The binder covers a largely helical surface of a type IV Mrr restriction endonuclease domain-containing protein from Halolamina. One helix offers alanines and leucines edged by polar residues, a second adds a valine and a tyrosine, and a loop lies to one side. The binder is a nanobody, numbered sequentially along its chain rather than by an antibody scheme. All structures and binding outcomes here come from computation, and none has been measured.

Target sequence: MKTNINGRFAHLDPDEFTRLVAQTWRAYGWEVVDAAPAECPDGIGDVTAPIDDGSALLVRSARPRVVLTVPGESQLSAATLLAVLSEVETPSDLLVAAAAGYETGALSVADAYGVELVEPSAIQRLRESTTAGKRPEA

Starting nanobody: EVQLQESGGGLVQAGGSLRLSCAASGSTFSIAVSGWYRQAPGKQREVVAVISSKLLIFYVDSVKGRFTISRDNAKNTVYLQMNSLKPEDTAVYYCNVVLKPNIWRNEWGKGTLVTVSS

Predicted structure:
């Protein structure tokens, strides 16, 4: 009997969720900082604008990536993801981590536009064990 | 507060056409994304088509080439032209909008039934 992994993080307040996401990448050796829109890669605009209490985390590497955190108890919808994508010219530089997971339509939009969605179950696996987890993409 | 008024549903024979409309009214706002979802009996609600203010468009594969989404910003209205309708398109169709300013919010219509008979 397993808890509902897709909703596991939905009760965290926004700062707790953002910190948890940042720590997930940091645990595998990545440098991660909070980023204002001006600090993001050129193809990434203000991706937090459509997201209540969302944050942008810059993962520093040879190819920098932005992780958009989406806190709260609601699954990310197709329409809201399309609003985020309207701020993005380079979807391959963006990852989205939603605390409550994703509506099926959001998964389809992400596939169509080439943006990566990080499932709550993937975050949980990476945090539970270094022997079981894969390094998150940066 | 924003109110959504849907119209255009009904009963149609397979191969026919319908045009759904959803007009948004209320307080000062702008529509960042608008679109249509549908829910058939016993199934989860699924996205049909969405369009952003910057003209990004997504259609679910099952309707590509048959349905066309468009928007009229002057009237705050989104349309779904549904051609070559099939019985499997039978569902309640819901309008959805993502609004700005200040706080980005999702608003939903009450739904309009589309029934496609064979």
């Amino acid at each position: 009997m397993k808890t509902n992994i897709n909703g596991r993080f939905a009760h965290l307040d926004p700062d707790e969720f953002t910190r948890l996401v940042a720590q997930t990448w940091r645990a595998y050796g990545w440098e991660v900082v909070d980023a204002a829109p001006a600090e993001c890669p050129d193809g990434i605009g203000d991706v937090t604008a459509p997201i209540d209490d969302g944050s942008a985390l810059l993962v520093r590497s040879a190819r920098p990536r932005v992780v958009l955190t989406v806190p709260g108890e609601s699954q990310l919808s197709a329409a809201t993801l399309l609003a985020v994508l309207s701020e993005v010219e380079t979807p391959s530089d963006l990852l989205v981590a939603a605390a409550a997971g994703y509506e099926t339509g959001a998964l389809s939009v992400a596939d169509a536009y080439g943006v990566e969605l990080v499932e709550p179950s993937a975050i949980q696996r990476l945090r539970e064990s270094t022997t079981a987890g894969k390094r998150p993409e940066a | 507060e924003v109110q959504l008024q849907e119209s255009g549903g009904g009963l149609v024979q397979a191969g026919g056409s319908l045009r759904l409309s959803c007009a948004a009214s209320g307080s000062t706002f702008s529509i960042a994304v608008s679109g249509w979802y549908r829910q058939a009996p016993g199934k989860q609600r699924e996205v049909v088509a969405v369009i952003s203010s910057k003209l990004l468009i997504f259609y679910v594969d099952s309707v590509k080439g048959r349905f066309t989404i468009s928007r009229d910003n002057a009237k705050n209205t989104v349309y779904l032209q549904m051609n070559s309708l099939k019985p499997e398109d039978t569902a309640v169709y819901y309008c959805n909008v993502v609004l700005k300013p200040n706080i980005w919010r999702n608003e939903w219509g009450k739904g309009t039934l589309v029934t496609v008979s064979s």

At the start, the nanobody's V33, Y37, V47, V50 and V98 gather around target residues A78 to A83. Its CDR2 loop reaches from the target's S86 to Y113, while W104 in CDR3 lies against the target's A49, P50 and A83. Every edit is made to the nanobody and judged against the current lead, initially this design.

Trial 1 combines S52L, L56H and F58L in CDR2, and ranks far lower. In the current lead, S52 touches the target's L82 and hydrogen-bonds to S86, L56 lies against L82, L85, S86 and Y113, and F58 covers S108, V109 and A112. The variant cannot be placed reliably. Losing a hydroxyl, adding polarity to a hydrophobic patch and removing an aromatic ring could each contribute.

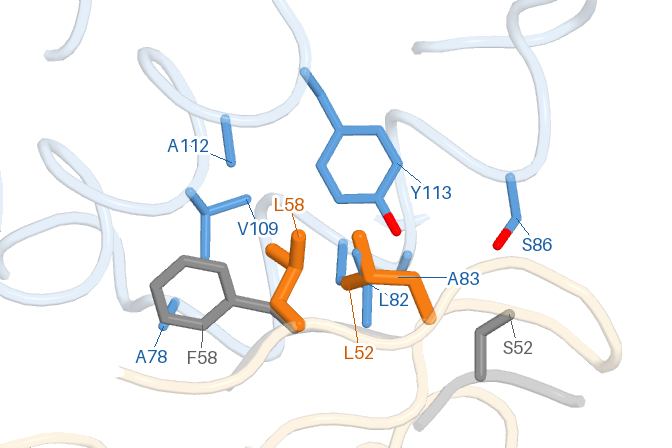
S52L and F58L laid onto the earlier pose near target L82, S86, V109 and Y113, with old side chains gray, new ones orange and target residues blue. Dashes in these pictures mark polar contacts in a single prediction; some don't hold up in repeat predictions, and the text doesn't count them.

Trial 2 makes I57S, which is predicted to bind worse. CDR2 residue I57 hydrogen-bonds to the target's Y113 through its backbone, which serine shares, yet the variant's pose is uncertain. The contacts do not explain this, though the branched side chain may help hold the backbone in position.

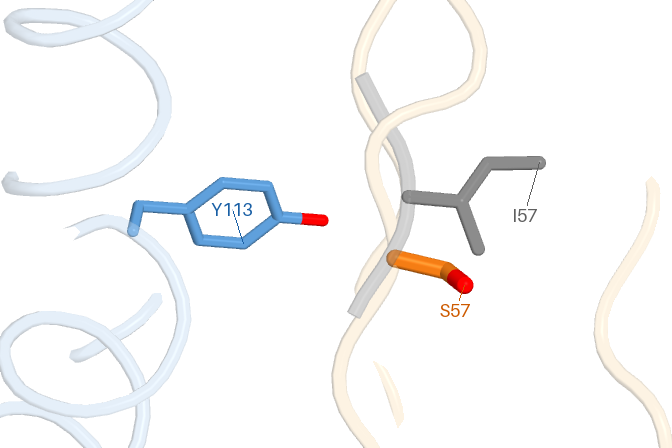
I57S beside target Y113.

With F58V in trial 3, the modelled interface deteriorates. The phenylalanine spans the target's S108, V109 and A112, whereas the valine variant has no dependable pose. Valine is also hydrophobic, so the ring's reach and broad face probably matter.

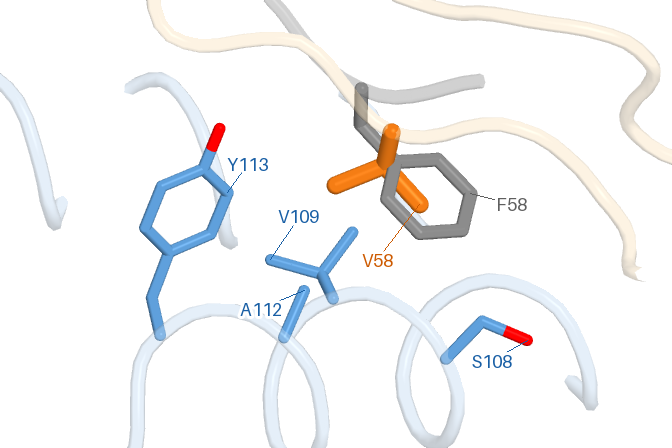
F58V with target S108, V109, A112 and Y113.

Trial 4 joins L56F, I57A and F58N, and is far less likely to bind, by the model. These neighbors normally engage both target helices, from L82 to Y113, and the new arrangement is unresolved. A polar amide seems a poor replacement for the ring over V109, but its effect cannot be separated from the added bulk at 56 or the trimming at 57.

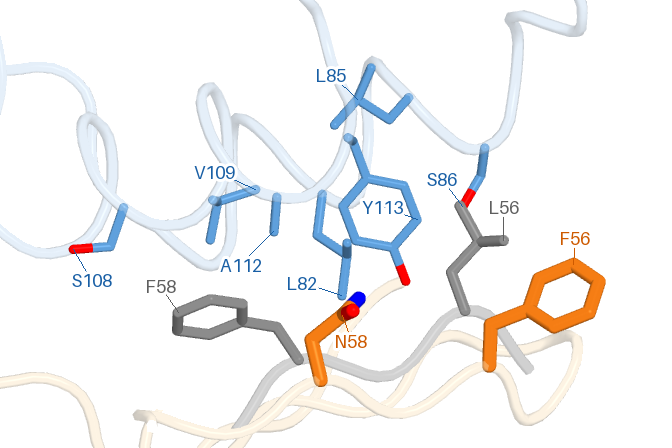
L56F and F58N laid onto the earlier pose near target L82, L85, V109 and Y113.

Trial 5 makes V33A in CDR1 and ranks higher. Valine touches the target's A79, L82 and A83, while alanine keeps only the two alanines. Elsewhere, the nanobody's V98 gains contact with target T80, W104 with I51, and N106 forms a hydrogen bond to S77. A smaller side chain plausibly lets the helix settle closer to CDR3. This variant becomes the current lead.

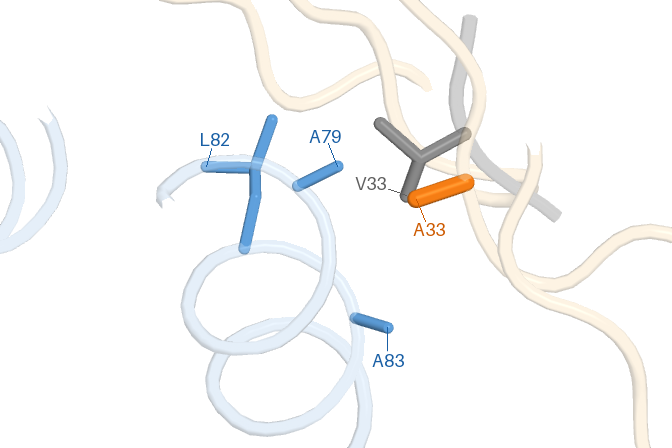
V33A against target A79, L82 and A83.

In trial 6, P101G in CDR3 is predicted to bind worse. Proline only grazes the target's I51, and glycine makes no consistent contact. So small a loss explains little, although glycine may loosen the loop in this sequence context.

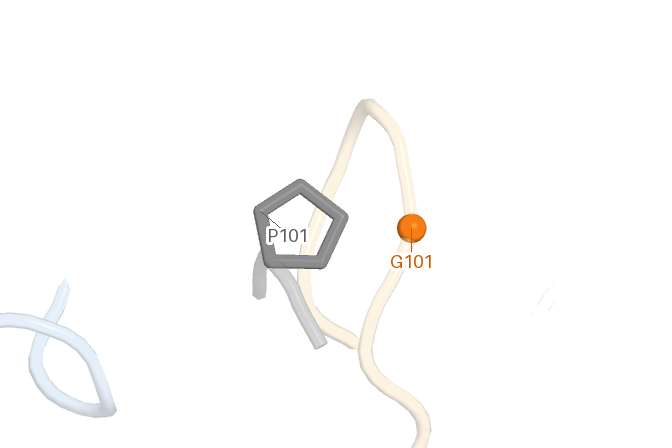
P101G with the old binder laid onto the new pose and no target residue near enough to draw.

Trial 7 brings together K54R, P101G and N106S, and ranks lower. K54 in CDR2 hydrogen-bonds to the backbone of target S86 and forms a salt bridge with E87, whereas arginine only rests against S86. Serine at 106 gives up the hydrogen bonds to S77 and T80, and both G101 and W104 are left without contact to I51. The lost polar bonds may contribute, but P101G is already unfavorable alone in this lead.

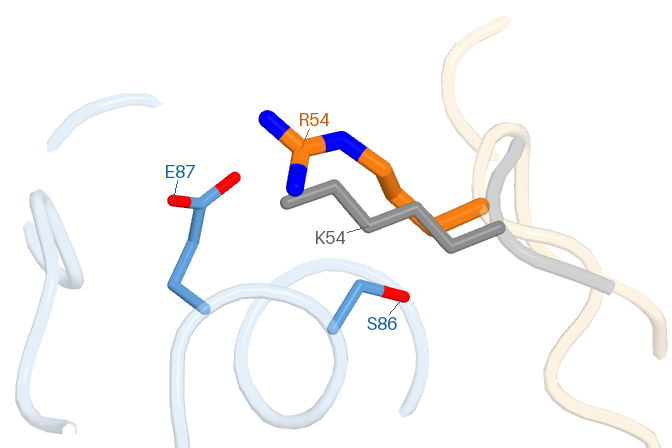
K54R near target S86 and E87.

Trial 8 applies A33V, L55R and N106G, and the modelled interface deteriorates sharply. Valine regains the target's L82, but the nanobody's V98 leaves T80 and W104 leaves I51, undoing the gains of trial 5. Glycine at 106 loses the bonds to S77 and T80, and neither residue at 55 engages the target steadily. The pattern fits a need for a small residue at 33, without isolating it.

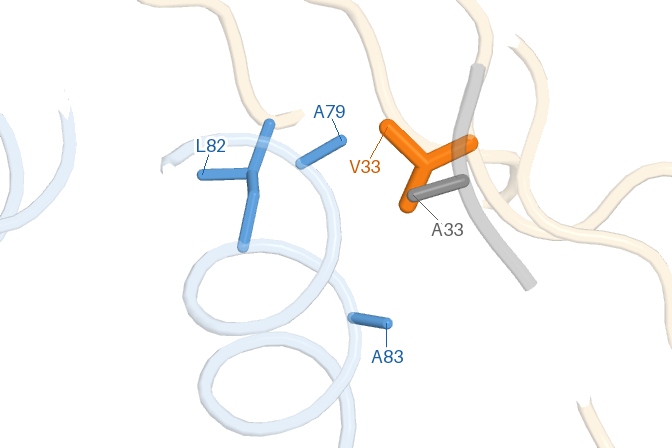
A33V against target A79, L82 and A83.

N96S, in trial 9, leaves predicted binding about the same. Asparagine at the base of CDR3 only brushes the target's A79, and serine has no lasting contact. The nanobody's K54 also loses its bond to the S86 backbone, so neither interaction appears essential. The edit is not kept.

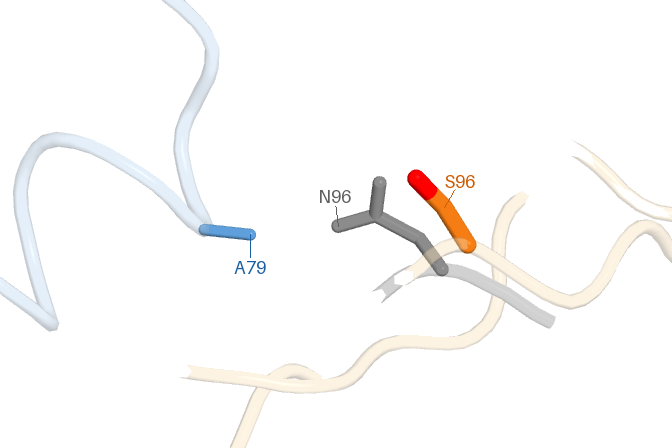
N96S near target A79.

Trial 10 makes I103N in CDR3, which is less likely to bind, by the model. The backbone of I103 hydrogen-bonds to the target's T80, while asparagine has no stable contact. The nanobody's V98 also loses T80 and W104 loses I51, suggesting that this position influences how the loop sits.

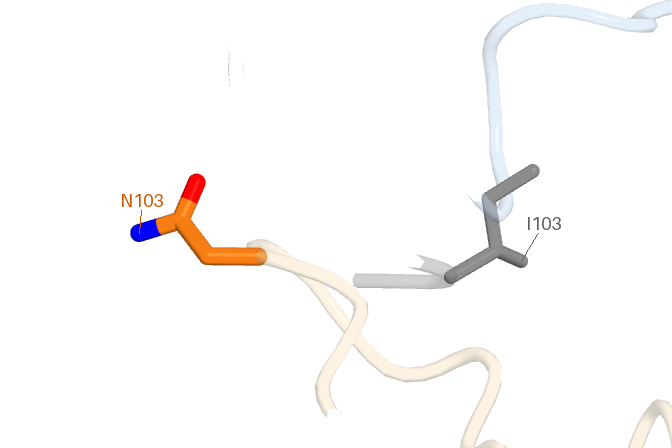
I103N with the old binder laid onto the new pose and no target residue within drawing range.

Trial 11 combines A33V, W104Y and N106Y, and is predicted to bind far worse. W104 lies against the target's I51 and V70, whereas tyrosine meets A49, P50 and A83 and hydrogen-bonds to E87. Y106 keeps a bond to T80 but not S77, and V33 again touches L82. The pose shifts, costing the nanobody's V50 its contact with A79, S52 with L82, and F58 with A112. The new hydrogen bond apparently cannot offset this disturbance along the helices.

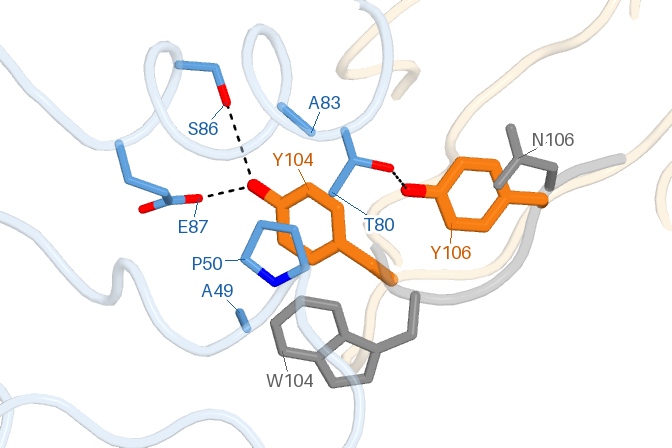
W104Y and N106Y near target A49, P50, T80, A83 and E87, with the old binder laid onto the new pose.

With P101G, W104S and N106S in trial 12, the modelled interface improves. Serine at 104 exchanges the target's V70 for D52 and keeps I51. Position 101 moves its light contact from I51 to A49, and S106 loses the bonds to S77 and T80. P101G and N106S both appeared in lower-ranking variants, so context matters. Removing the bulky tryptophan may let a more flexible CDR3 fit the target's loop, although no trial tests W104S alone. All three edits enter the current lead.

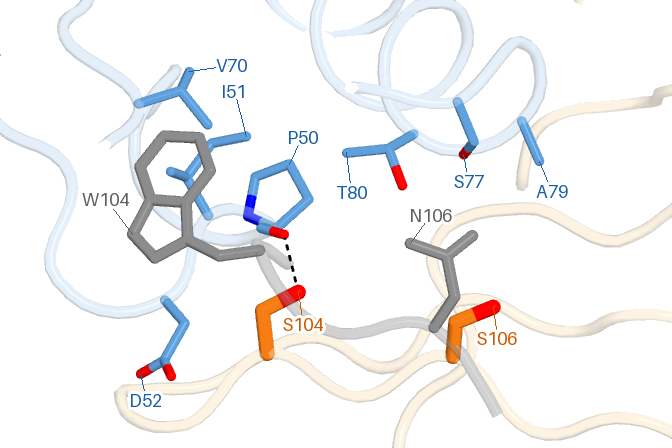
W104S and N106S with target I51, D52, V70, S77 and T80.

Trial 13 introduces A32G, K54R and I103P, and is more likely to bind, by the model. Position 32 in CDR1 shifts its faint contacts from the target's P50 and A83 to A83 and S86. Arginine at 54 again keeps S86 without the E87 salt bridge, and proline at 103 skims D52 as isoleucine does in the current lead. The nanobody's Y37 gains a hydrogen bond to the A78 backbone and V98 reaches A83, while F58 loses A112. A snugger fit on the central helix may be responsible, though no single edit can be credited. These edits are carried forward.

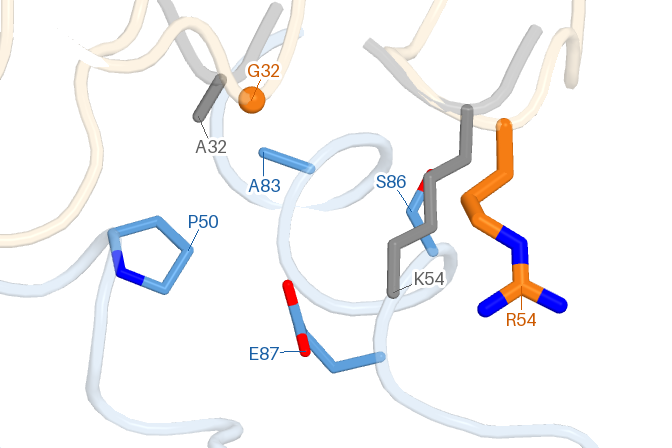
K54R and A32G near target P50, A83, S86 and E87.

Trial 14 makes S52M, V98L and R105H, and ranks far lower. In the current lead, S52 touches the target's L82 and bonds to S86, V98 sits against A79, T80 and A83, and R105 lies along P50, I51 and D52, forming a salt bridge with the aspartate. The variant finds no reliable placement. Larger side chains may crowd the helix, and the shorter, mostly neutral histidine is unlikely to preserve the salt bridge.

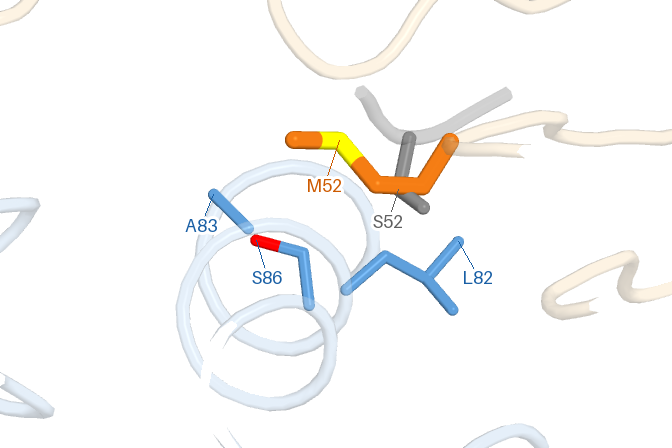
S52M beside target L82, A83 and S86.

Trial 15 makes V98F in CDR3, which is predicted to bind far worse. Valine fits against the target's A79, T80 and A83, while phenylalanine leaves the pose undetermined. These short target side chains probably bring the helix too close to admit a ring, consistent with the previous trial's leucine variant.

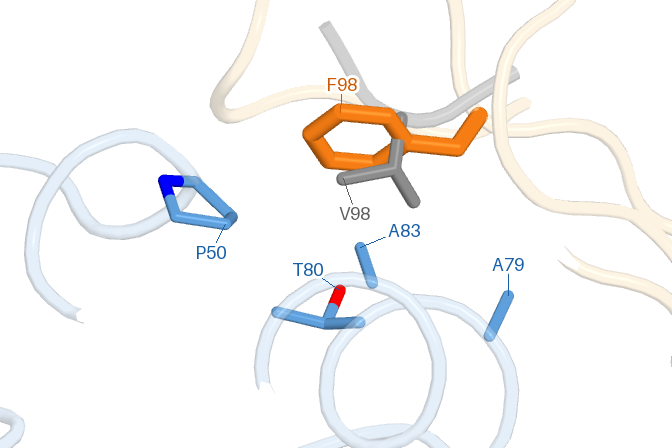
V98F with target P50, A79, T80 and A83.

The best design is that of trial 13, carrying A32G, V33A, K54R, P101G, I103P, W104S and N106S. It ranks far higher than the start, and its interface is predicted with confidence.

Final nanobody: EVQLQESGGGLVQAGGSLRLSCAASGSTFSIGASGWYRQAPGKQREVVAVISSRLLIFYVDSVKGRFTISRDNAKNTVYLQMNSLKPEDTAVYYCNVVLKGNPSRSEWGKGTLVTVSS

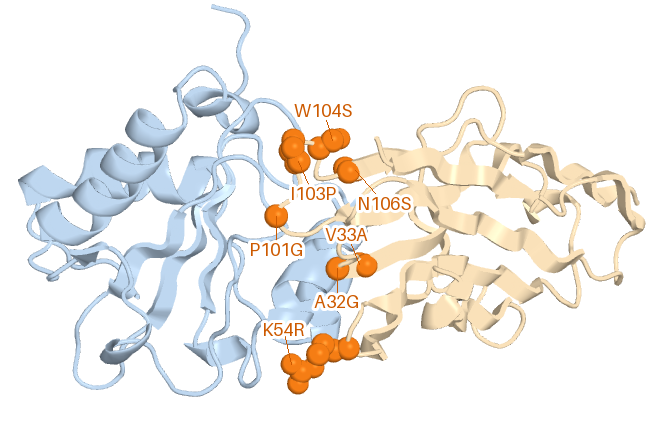
The final complex, with the target pale blue, the binder pale orange and side chains that differ from the start as orange spheres.

The predictions favor a binder that meets the target's A78 to S86 helix with compact side chains: alanine at 33, valine at 98 and serine at 52, supported by framework V47, V50 and the hydrogen-bonding Y37. Toward the target's L85, V109 and Y113, they favor hydrophobic L56 and I57 with aromatic F58, although only 57 and 58 are tested singly. At the target's A49 to D52 loop, the best model uses a CDR3 with small residues at 101 and 104. There the nanobody's G101 forms a backbone hydrogen bond with A49, while positively charged R105 and K100 pair with the target's D52 and E87. The predictions argue against added bulk facing the central helix, against shrinking the side chains at 57 and 58, and against assuming that a CDR3 edit behaves the same once its neighbors change.